# Designing an antibody against a BON domain-containing protein

Target, a BON domain-containing protein from the Terrabacteria group: MTNKHKLDEISTYEIRVEGLLGKRWANWFAGFTIIPQPDGTTCLTGSIRDQAALHGLLEKIRDLGLILISLQAIETD

Starting antibody Fv, with the heavy chain (HC) and light chain (LC) each numbered sequentially: VH: DVKLQESGGGSVKLGGSLKLSCVVSGFTFSKYLMSWVRQTPEKRLELVAVIHSDGSSTYYPDNVKGRFTISRDNAENTLYLQMSSLKSEDTALYYCARNPRGLRIPLYWGQGTSVTVSS VL: DIQLTQSPASLAVSLGQRATISCRASQSVDGLFLSELHWYQHKPGQPPKLLIKYASKLLSGVPARFSGSGSGTDFTLNIHPVEEEDTATYYCQHTLTPASTFGGGTKLEIK

Modelled complex:
């Protein structure tokens, strides 16, 4: 019963990819915060409407040829 | 519970400088993006600055860029706004706000500190 | 920069009726998954209060008589039924980009 409600809840994720993504990448991740890091990675943070959208985002990262380093749900409150 | 207390406002002449402070409590300050938002005398709300949780990244709109500097001291639970080269258009009530982690939506706001720039 | 235009600038509504406030963006504020459009209530002597995020998601503790709708460039805040305590100025805000802006505000009065 409770698991169905979690699947439909807006959640925020912090996603780290290899490489420094400049501002031209903003259009591919509209609404996300994009922070290049000194270690040569980039942190992407944004809100995602449900689990299906999360899997779609991961597919987009793969299709763009980006190397995923980590994915973590974060509590925003 | 969550508390944000701004201070440092006042009257200042054109071209002058002023430093605002916001002391926070009731949450782990170092986890959150922080914002300064101002309300003009015309009742418009304007984003002034954003600083990320570790201070590594900031944002300024063009009309304050180069004149204003946002900073934070995570050990002292304090957010700052250094304002320089002040213009009459900078007259406003300045709010300190806590954003949700990693997001740009100001959620918890202080009561504001008033800044008046006069000739 | 994306401009947000609110209408009307002010309105007076009888107690118990519906208030409808519009926010129009100069270009779409739809992010990858969510409309990056939010609504605030600002009462005199208080800081702004976030009512609705992502066009239609009510914040905890916000009465169900508040609702939001829209996508792309056209968004609406509805208050029904309007109560005395709803006297305030209402603002929309977009967060599609770091250059976040607010609408000019709509002053609601109970007549």
């Amino acid at each position: 019963m409770t698991n169905k409600h979690k699947l439909d809840e807006i959640s925020t994720y912090e996603i780290r990819v290899e490489g420094l993504l400049g501002k031209r990448w903003a259009n591919w991740f509209a609404g996300f915060t994009i922070i290049p890091q000194p270690d040569g990675t980039t942190c992407l943070t944004g809100s995602i409407r449900d689990q299906a959208a999360l899997h779609g985002l991961l597919e987009k990262i793969r299709d763009l040829g980006l190397i995923l380093i980590s994915l973590q749900a974060i509590e925003t409150d | 519970d969550v508390k944000l207390q701004e201070s440092g406002g006042g009257s200042v002449k054109l071209g002058g400088s002023l430093k605002l402070s916001c002391v926070v409590s009731g949450f782990t300050f170092s986890k959150y993006l922080m914002s300064w938002v101002r309300q003009t005398p015309e009742k418009r709300l304007e984003l002034v600055a954003v600083i990320h949780s570790d201070g590594s990244s900031t944002y300024y709109p063009d009309n304050v860029k180069g004149r204003f500097t946002i900073s934070r001291d995570n050990a002292e639970n304090t957010l700052y706004l250094q304002m320089s080269s002040l213009k009459s258009e900078d007259t406003a009530l300045y709010y300190c706000a806590r954003n949700p982690r990693g997001l740009r939506i100001p959620l918890y706001w202080g009561q504001g500190t008033s800044v008046t720039v006069s000739s | 920069d994306i401009q947000l235009t609110q209408s009307p600038a002010s309105l007076a509504v009888s107690l118990g009726q519906r208030a409808t406030i519009s926010c129009r963006a100069s270009q779409s504020v739809d992010g990858l998954f969510l409309s990056e459009l939010h609504w605030y209530q600002h009462k005199p002597g208080q800081p702004p209060k976030l009512l609705i995020k992502y066009a239609s998601k009510l914040l905890s503790g916000v009465p169900a008589r508040f609702s939001g709708s829209g996508s792309g460039t056209d968004f609406t805040l509805n208050i029904h039924p309007v109560e005395e305590e709803d006297t305030a100025t209402y603002y929309c805000q977009h967060t599609l980009t770091p250059a976040s802006t607010f609408g000019g505000g709509t002053k609601l009065e109970i007549k």

All structures and changes in binding described here are a computational model's predictions, not experimental observations.

## HC H52Y + LC K57Y

What happens when the starting design takes on HC H52Y + LC K57Y?

The modelled interface improves, and this mutant becomes the template for further mutations. In CDR-H2, HC His52 rests against target Ile35, while the larger tyrosine covers both Ile35 and Thr33 on the same strand. In CDR-L2, LC Tyr57 meets target Ile10 as the lysine did. Aromatic rings plausibly suit these exposed isoleucines, but the gain cannot be assigned to either mutation alone.

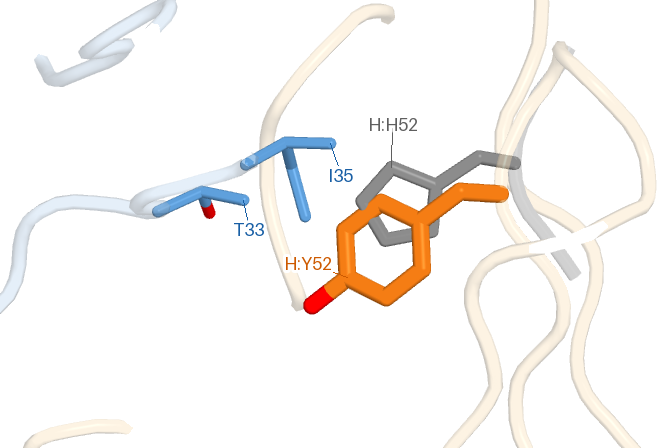
HC H52Y is shown with target Thr33 and Ile35, with the old side chain in gray, the new one in orange and the target's residues in blue. Dashes in these pictures mark polar contacts in a single prediction; a bond that most other predictions lack is treated as absent in the text.

## HC R101L

How does a leucine fare in CDR-H3, as HC R101L?

It is predicted to impair binding, so the template stays. HC Arg101 lies against target Ile74, and leucine does too, which leaves the result unexplained by contacts. The arginine's charge or length may matter near the target's acidic C-terminal end.

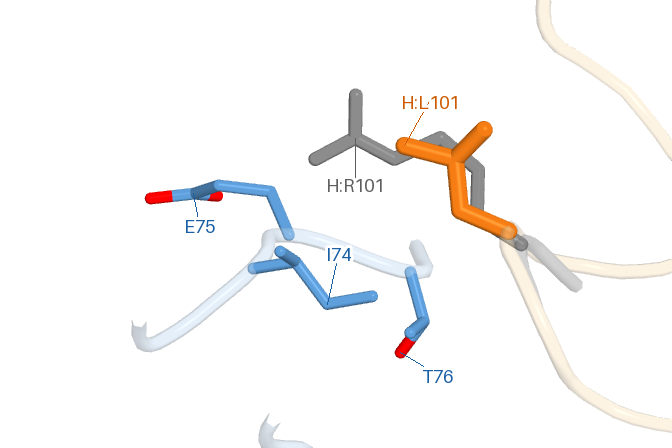
HC R101L is shown with target Ile74, Glu75 and Thr76.

## HC L107D + LC L96M

What is the effect of HC L107D + LC L96M?

The modelled interface deteriorates, and neither mutation is kept. In CDR-L3, LC Leu96 sits against target Ala30 and forms a backbone hydrogen bond with Gly31, whereas methionine only grazes them. In CDR-H3, HC Leu107 brushes target Asp77, but aspartate makes no lasting contact, perhaps because like charges repel. HC Pro100 also leaves target Thr76. Either mutation could be responsible.

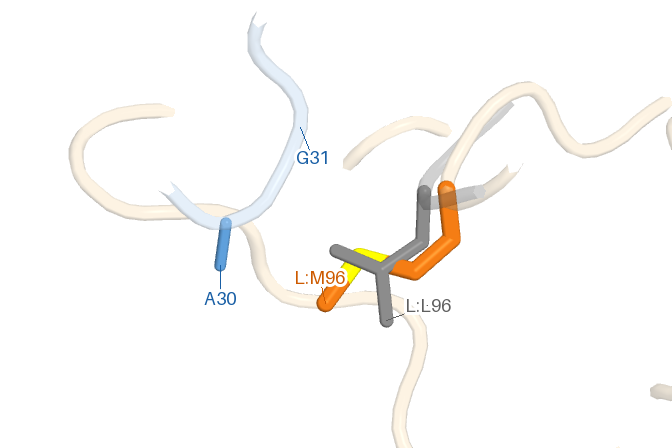
LC L96M is shown with target Ala30 and Gly31.

## HC L103F

What does HC L103F do in the middle of CDR-H3?

It is predicted to impair binding severely and is discarded. HC Leu103 nestles among target Thr12, Gly46 and Thr76. With phenylalanine, the complex has no reliable predicted arrangement, so its contacts cannot be read. A likely explanation is that the space above Gly46 fits a leucine but not a broad, rigid ring.

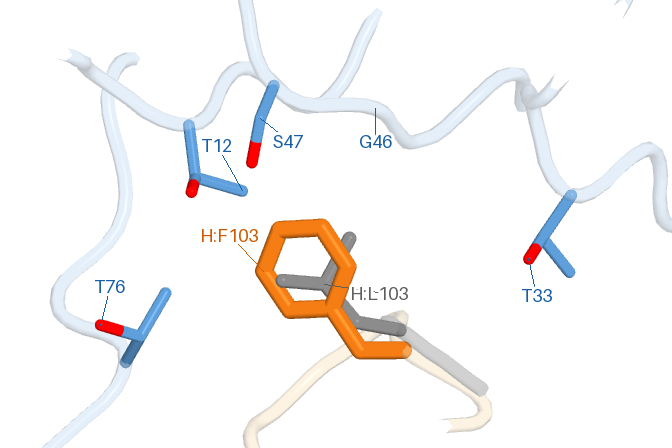
HC L103F is shown with target Thr12, Thr33, Gly46, Ser47 and Thr76.

## HC and LC template with LC L34I

Does swapping leucine for its isomer, LC L34I, make a difference?

Yes, the modelled interface deteriorates, and leucine stays. In CDR-L1, LC Leu34 touches target Ile10, Ser47 and Arg49. Isoleucine misses Ser47, and the neighbouring LC Phe33 loses contact with target Phe32 and Ile48. Branching closer to the backbone may shift the loop, even though the side chain is just as hydrophobic.

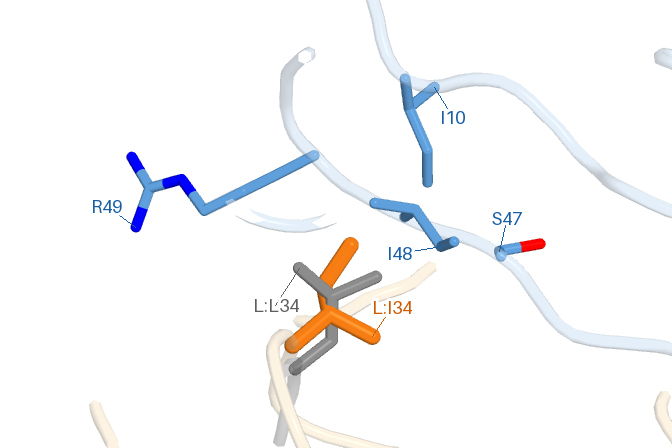
LC L34I is shown with target Ile10, Ser47, Ile48 and Arg49.

## HC P100M

What follows from HC P100M, near the start of CDR-H3?

The modelled interface improves greatly, making this mutant the new template. Both proline and methionine at HC position 100 contact target Thr76, so the visible changes lie elsewhere. HC Asp54 now meets target Ile35 and HC Arg104 leans on target Thr33, while HC Tyr52 loses Thr33. Removing proline's backbone constraint may let the loop settle better, though the contacts do not account for so large a gain.

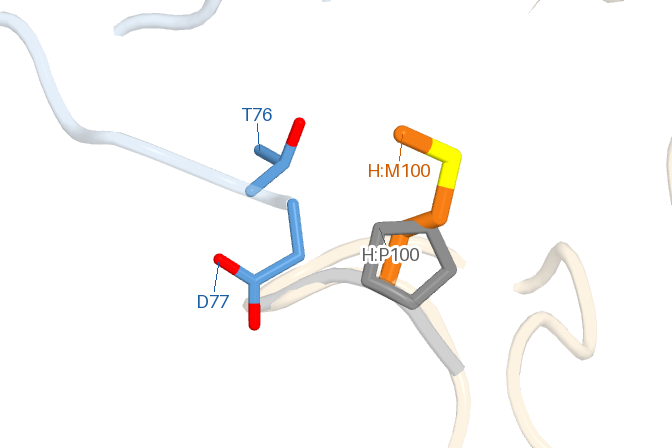
HC P100M is shown with target Thr76 and Asp77.

## HC L107A + LC L32I

How does the template respond to HC L107A + LC L32I?

The pair is predicted to impair binding and is dropped. HC Leu107 now rests on target Asp77, a contact the short alanine does not maintain. In CDR-L1, LC Ile32 keeps the leucine's backbone hydrogen bond to target Ala30 and its contact with Phe32, but trades Lys60 for packing against Phe29 and Ala30. HC Arg101 also loses the salt bridge to target Glu14 and the backbone hydrogen bond to Thr76 that it makes in this template. The share of each mutation is unknown.

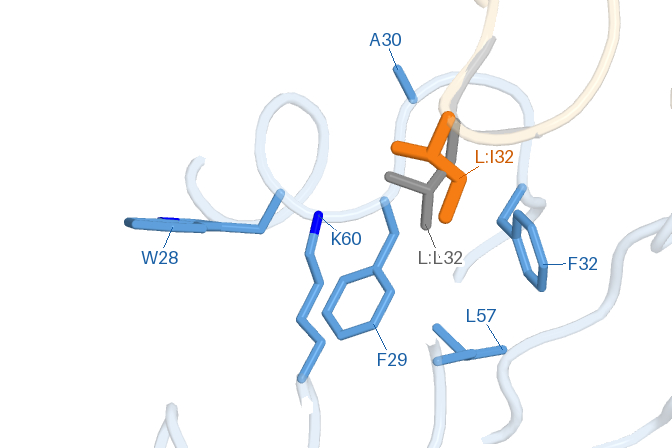
LC L32I is shown with target Trp28, Phe29, Ala30, Phe32, Leu57 and Lys60.

## HC R104T

What comes of shortening a CDR-H3 side chain with HC R104T?

The modelled interface deteriorates, so arginine is retained. HC Arg104 hydrogen-bonds to the backbone of target Phe32 and lies along Thr33, while threonine hardly reaches Thr33. Nearby, HC Leu103 loses target Gly46 and HC Arg101 loses its backbone bond to Thr76. This site appears to need a long hydrogen-bond donor that also steadies the loop.

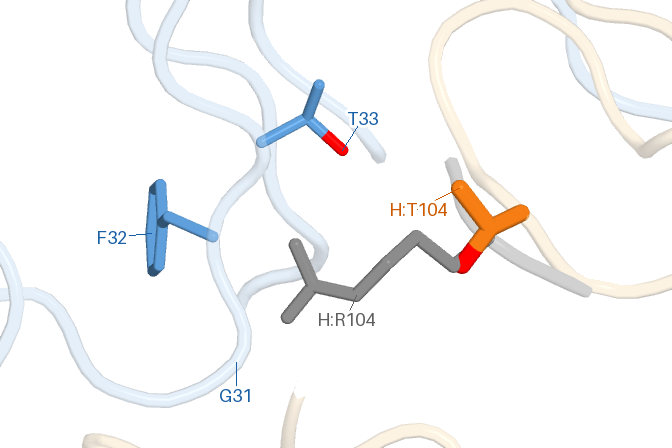
HC R104T is shown with target Gly31, Phe32 and Thr33.

## HC R101V + LC G31A

What does the model make of HC R101V + LC G31A?

Together they are predicted to impair binding, and the template is unchanged. HC Val101 still meets target Ile74 and Thr76, but lacks the arginine's salt bridge to Glu14 and backbone bond to Thr76. LC Ala31 only skims target Ala30, like the glycine, yet the adjacent LC Leu32 loses its bond to Ala30 and its contact with target Phe32. HC Met100 also leaves Thr76. Both loops are disturbed, so neither mutation can be singled out.

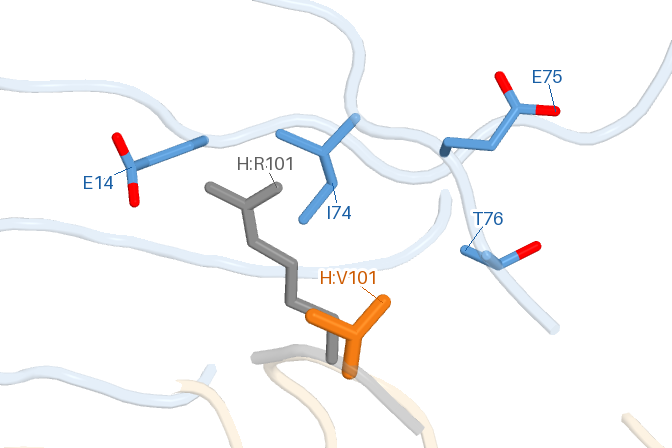
HC R101V is shown with target Glu14, Ile74, Glu75 and Thr76.

## HC L107A + LC Y57Q

Where does HC L107A + LC Y57Q lead?

The modelled interface deteriorates, and both mutations are set aside. HC Ala107 again gives up target Asp77. LC Gln57 still touches target Ile10, but LC Tyr54 no longer does, suggesting that the tyrosines cover Ile10 better together. HC Arg104 also loses its packing against target Thr33, and LC Leu32 against target Phe32. Since L107A is never tested alone, its own cost is uncertain.

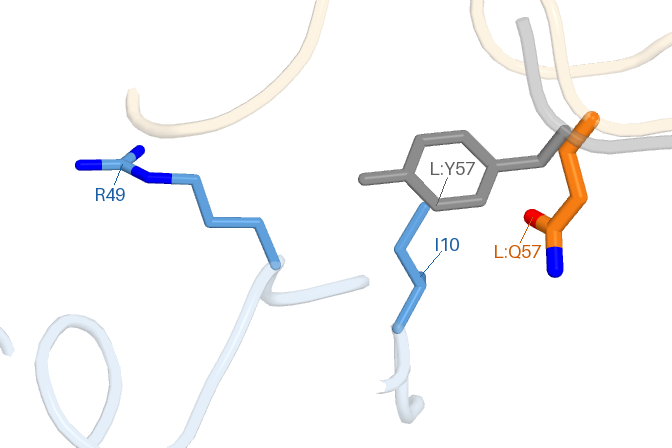
LC Y57Q is shown with target Ile10 and Arg49.

## HC R101H

How does histidine compare with arginine in HC R101H?

Histidine is predicted to impair binding and is not adopted. It keeps target Ile74 and makes new hydrogen bonds to the Glu75 backbone and, through its own backbone, to Asp77. However, the Glu14 salt bridge and the contacts with Thr76 disappear, as does the packing of HC Met100 and Arg104. With leucine and valine, this suggests that shorter, largely uncharged side chains cannot stand in for arginine.

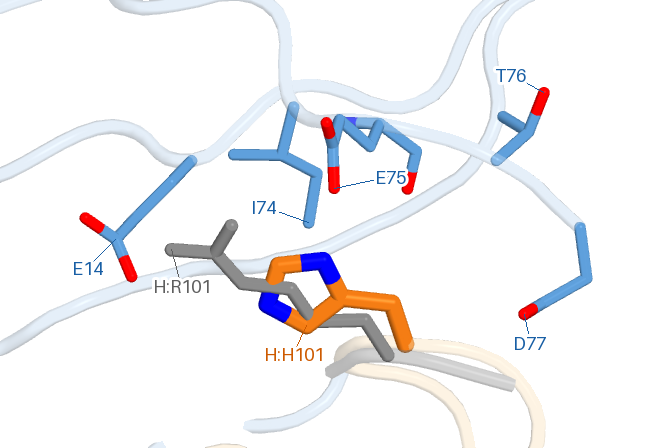
HC R101H is shown with target Glu14, Ile74, Glu75, Thr76 and Asp77.

## LC L34E

What happens when LC L34E puts a negative charge in CDR-L1?

The modelled interface deteriorates, and leucine remains. LC Glu34 keeps target Ile10 and forms a salt bridge with Arg49, but loses Ser47, as isoleucine did. HC Met100 leaves target Thr76, and HC Arg101 loses its bonds to Glu14 and Thr76. The new charge pair apparently does not repay the loss of the leucine's fit.

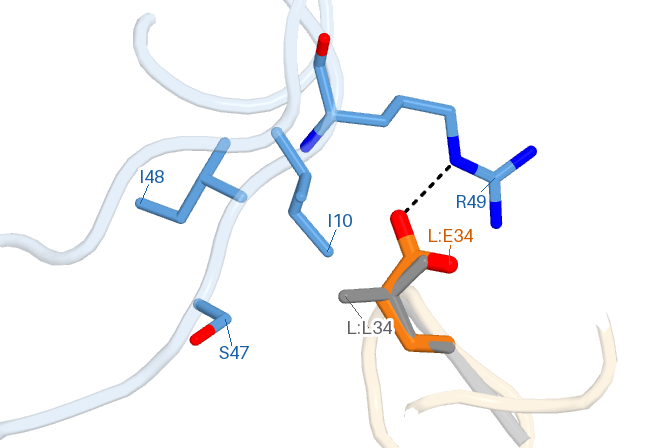
LC L34E is shown with target Ile10, Ser47, Ile48 and Arg49.

## HC M100I + LC L34E

What about the same glutamate in HC M100I + LC L34E?

This combination is also predicted to impair binding and is not carried forward. HC Ile100 contacts target Thr76 as methionine does, and LC Glu34 again trades target Ser47 for a salt bridge with Arg49. HC Arg101 loses the same bonds, and HC Arg104 comes off target Thr33. Because L34E is unfavorable alone, little can be concluded about the isoleucine.

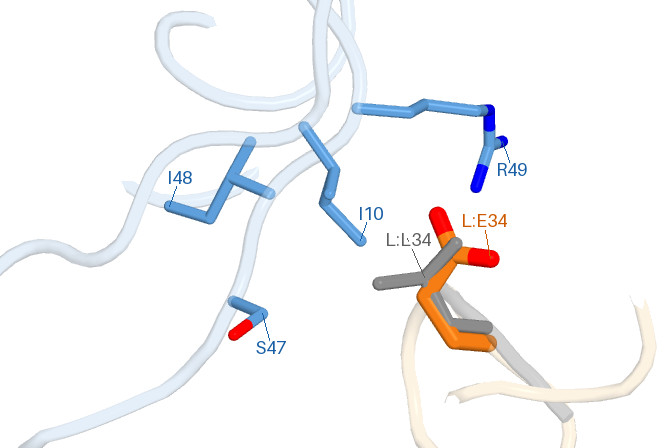
LC L34E, here paired with HC M100I, is shown with target Ile10, Ser47, Ile48 and Arg49.

## HC M100P + LC Y57K

What if HC M100P + LC Y57K restores two starting residues?

The modelled interface deteriorates sharply, so methionine and tyrosine stay. HC Pro100 still meets target Thr76, and LC Lys57 still meets target Ile10. But the packing of HC Asp54 against target Ile35 and HC Arg104 against Thr33, which arrived with P100M, is gone. That fits proline being a major cause, while the lysine's share remains unresolved.

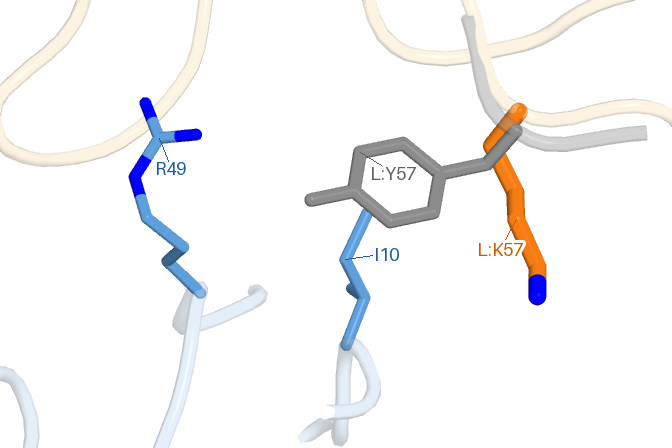
LC Y57K is shown with target Ile10 and Arg49.

## HC G102Y

What does adding a ring to CDR-H3 through HC G102Y do?

It is predicted to impair binding heavily, and glycine is kept. HC Tyr102 preserves the glycine's backbone hydrogen bond to target Thr33 and adds contacts with Thr45 and Ile74. Meanwhile HC Arg101 loses its salt bridge to target Glu14, HC Arg104 its packing against Thr33, and HC Asp54 its contact with Ile35. The loop probably depends on glycine's small size or backbone freedom.

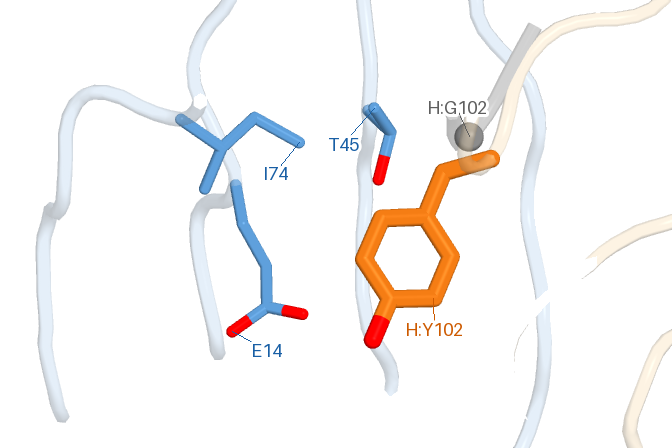
HC G102Y is shown with target Glu14, Thr45 and Ile74.

## HC D54N + LC P98D

How does HC D54N + LC P98D turn out?

The modelled interface improves, and the mutant becomes the template. In CDR-H2, HC Asn54 keeps target Ile35 and hydrogen-bonds to the backbone of Pro36, which its amide can do as a donor and a charged aspartate cannot. In CDR-L3, LC Asp98 lightly touches target Lys23, a possible electrostatic benefit where proline made no lasting contact. HC Arg104 adds a bond to the target Gly31 backbone, and HC Tyr52 regains Thr33. The credit belongs to the pair.

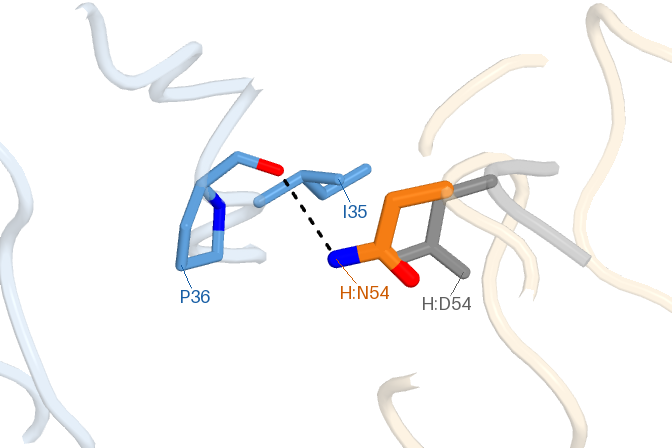
HC D54N is shown with target Ile35 and Pro36.

## HC R104M + LC L32D

What results from HC R104M + LC L32D?

The pair is predicted to impair binding substantially, and the template stands. HC Met104 cannot donate the arginine's hydrogen bonds to the backbone of target Gly31 and Phe32, and only grazes Thr33. LC Asp32 keeps the backbone bond to target Ala30 and forms a salt bridge with Lys60, but gives up the leucine's hydrophobic contact with Phe32. Either loss could matter, although R104T already points to the arginine's importance.

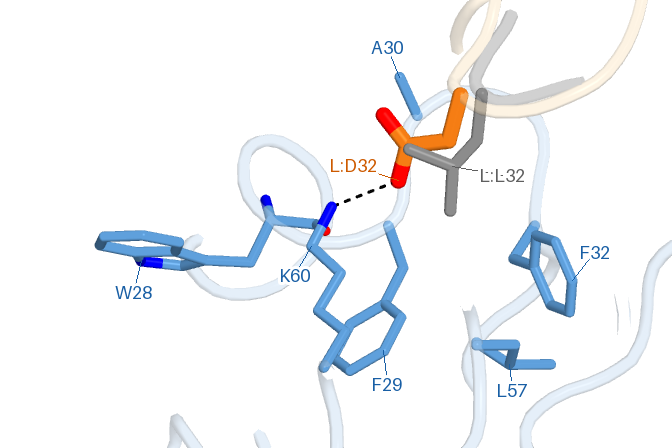
LC L32D is shown with target Trp28, Phe29, Ala30, Phe32, Leu57 and Lys60.

## HC H52Y + D54N + P100M and LC K57Y + P98D

The last template is the best design overall, and it is predicted to bind far better than the start.

Its sequence: VH: DVKLQESGGGSVKLGGSLKLSCVVSGFTFSKYLMSWVRQTPEKRLELVAVIYSNGSSTYYPDNVKGRFTISRDNAENTLYLQMSSLKSEDTALYYCARNMRGLRIPLYWGQGTSVTVSS VL: DIQLTQSPASLAVSLGQRATISCRASQSVDGLFLSELHWYQHKPGQPPKLLIKYASYLLSGVPARFSGSGSGTDFTLNIHPVEEEDTATYYCQHTLTDASTFGGGTKLEIK

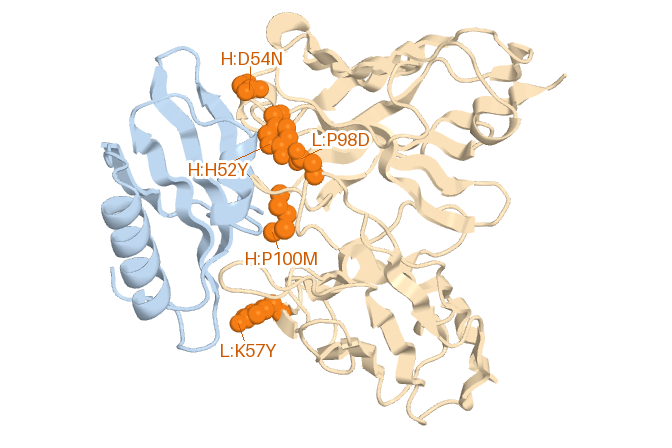
The whole final complex is shown with the target in pale blue, the binder in pale orange and the side chains that differ from the start as orange spheres.

What does this target want from a binder?

In CDR-H3, the predictions favor methionine over proline at HC position 100, beside target Thr76. They favor arginine at HC 101 to reach target Glu14, glycine at 102, leucine at 103 over target Gly46, and arginine at 104 to bond with the backbone of target Gly31 and Phe32.

On the light chain, they favor leucine at LC 34 against target Ile10 and Ser47. LC Phe33 and Tyr54 also carry the modelled interface, though neither is varied. Evidence from paired mutations alone supports HC Tyr52 and Asn54 around target Ile35, LC Tyr57 at Ile10, LC Asp98 near Lys23, and keeping the leucines at HC 107, LC 32 and LC 96.

The predictions disfavor aromatic rings at HC 102 or 103, shorter replacements for the arginines at HC 101 and 104, and trading LC Leu34 for a salt bridge. A new contact tends not to help when it costs those that the surrounding loops already make.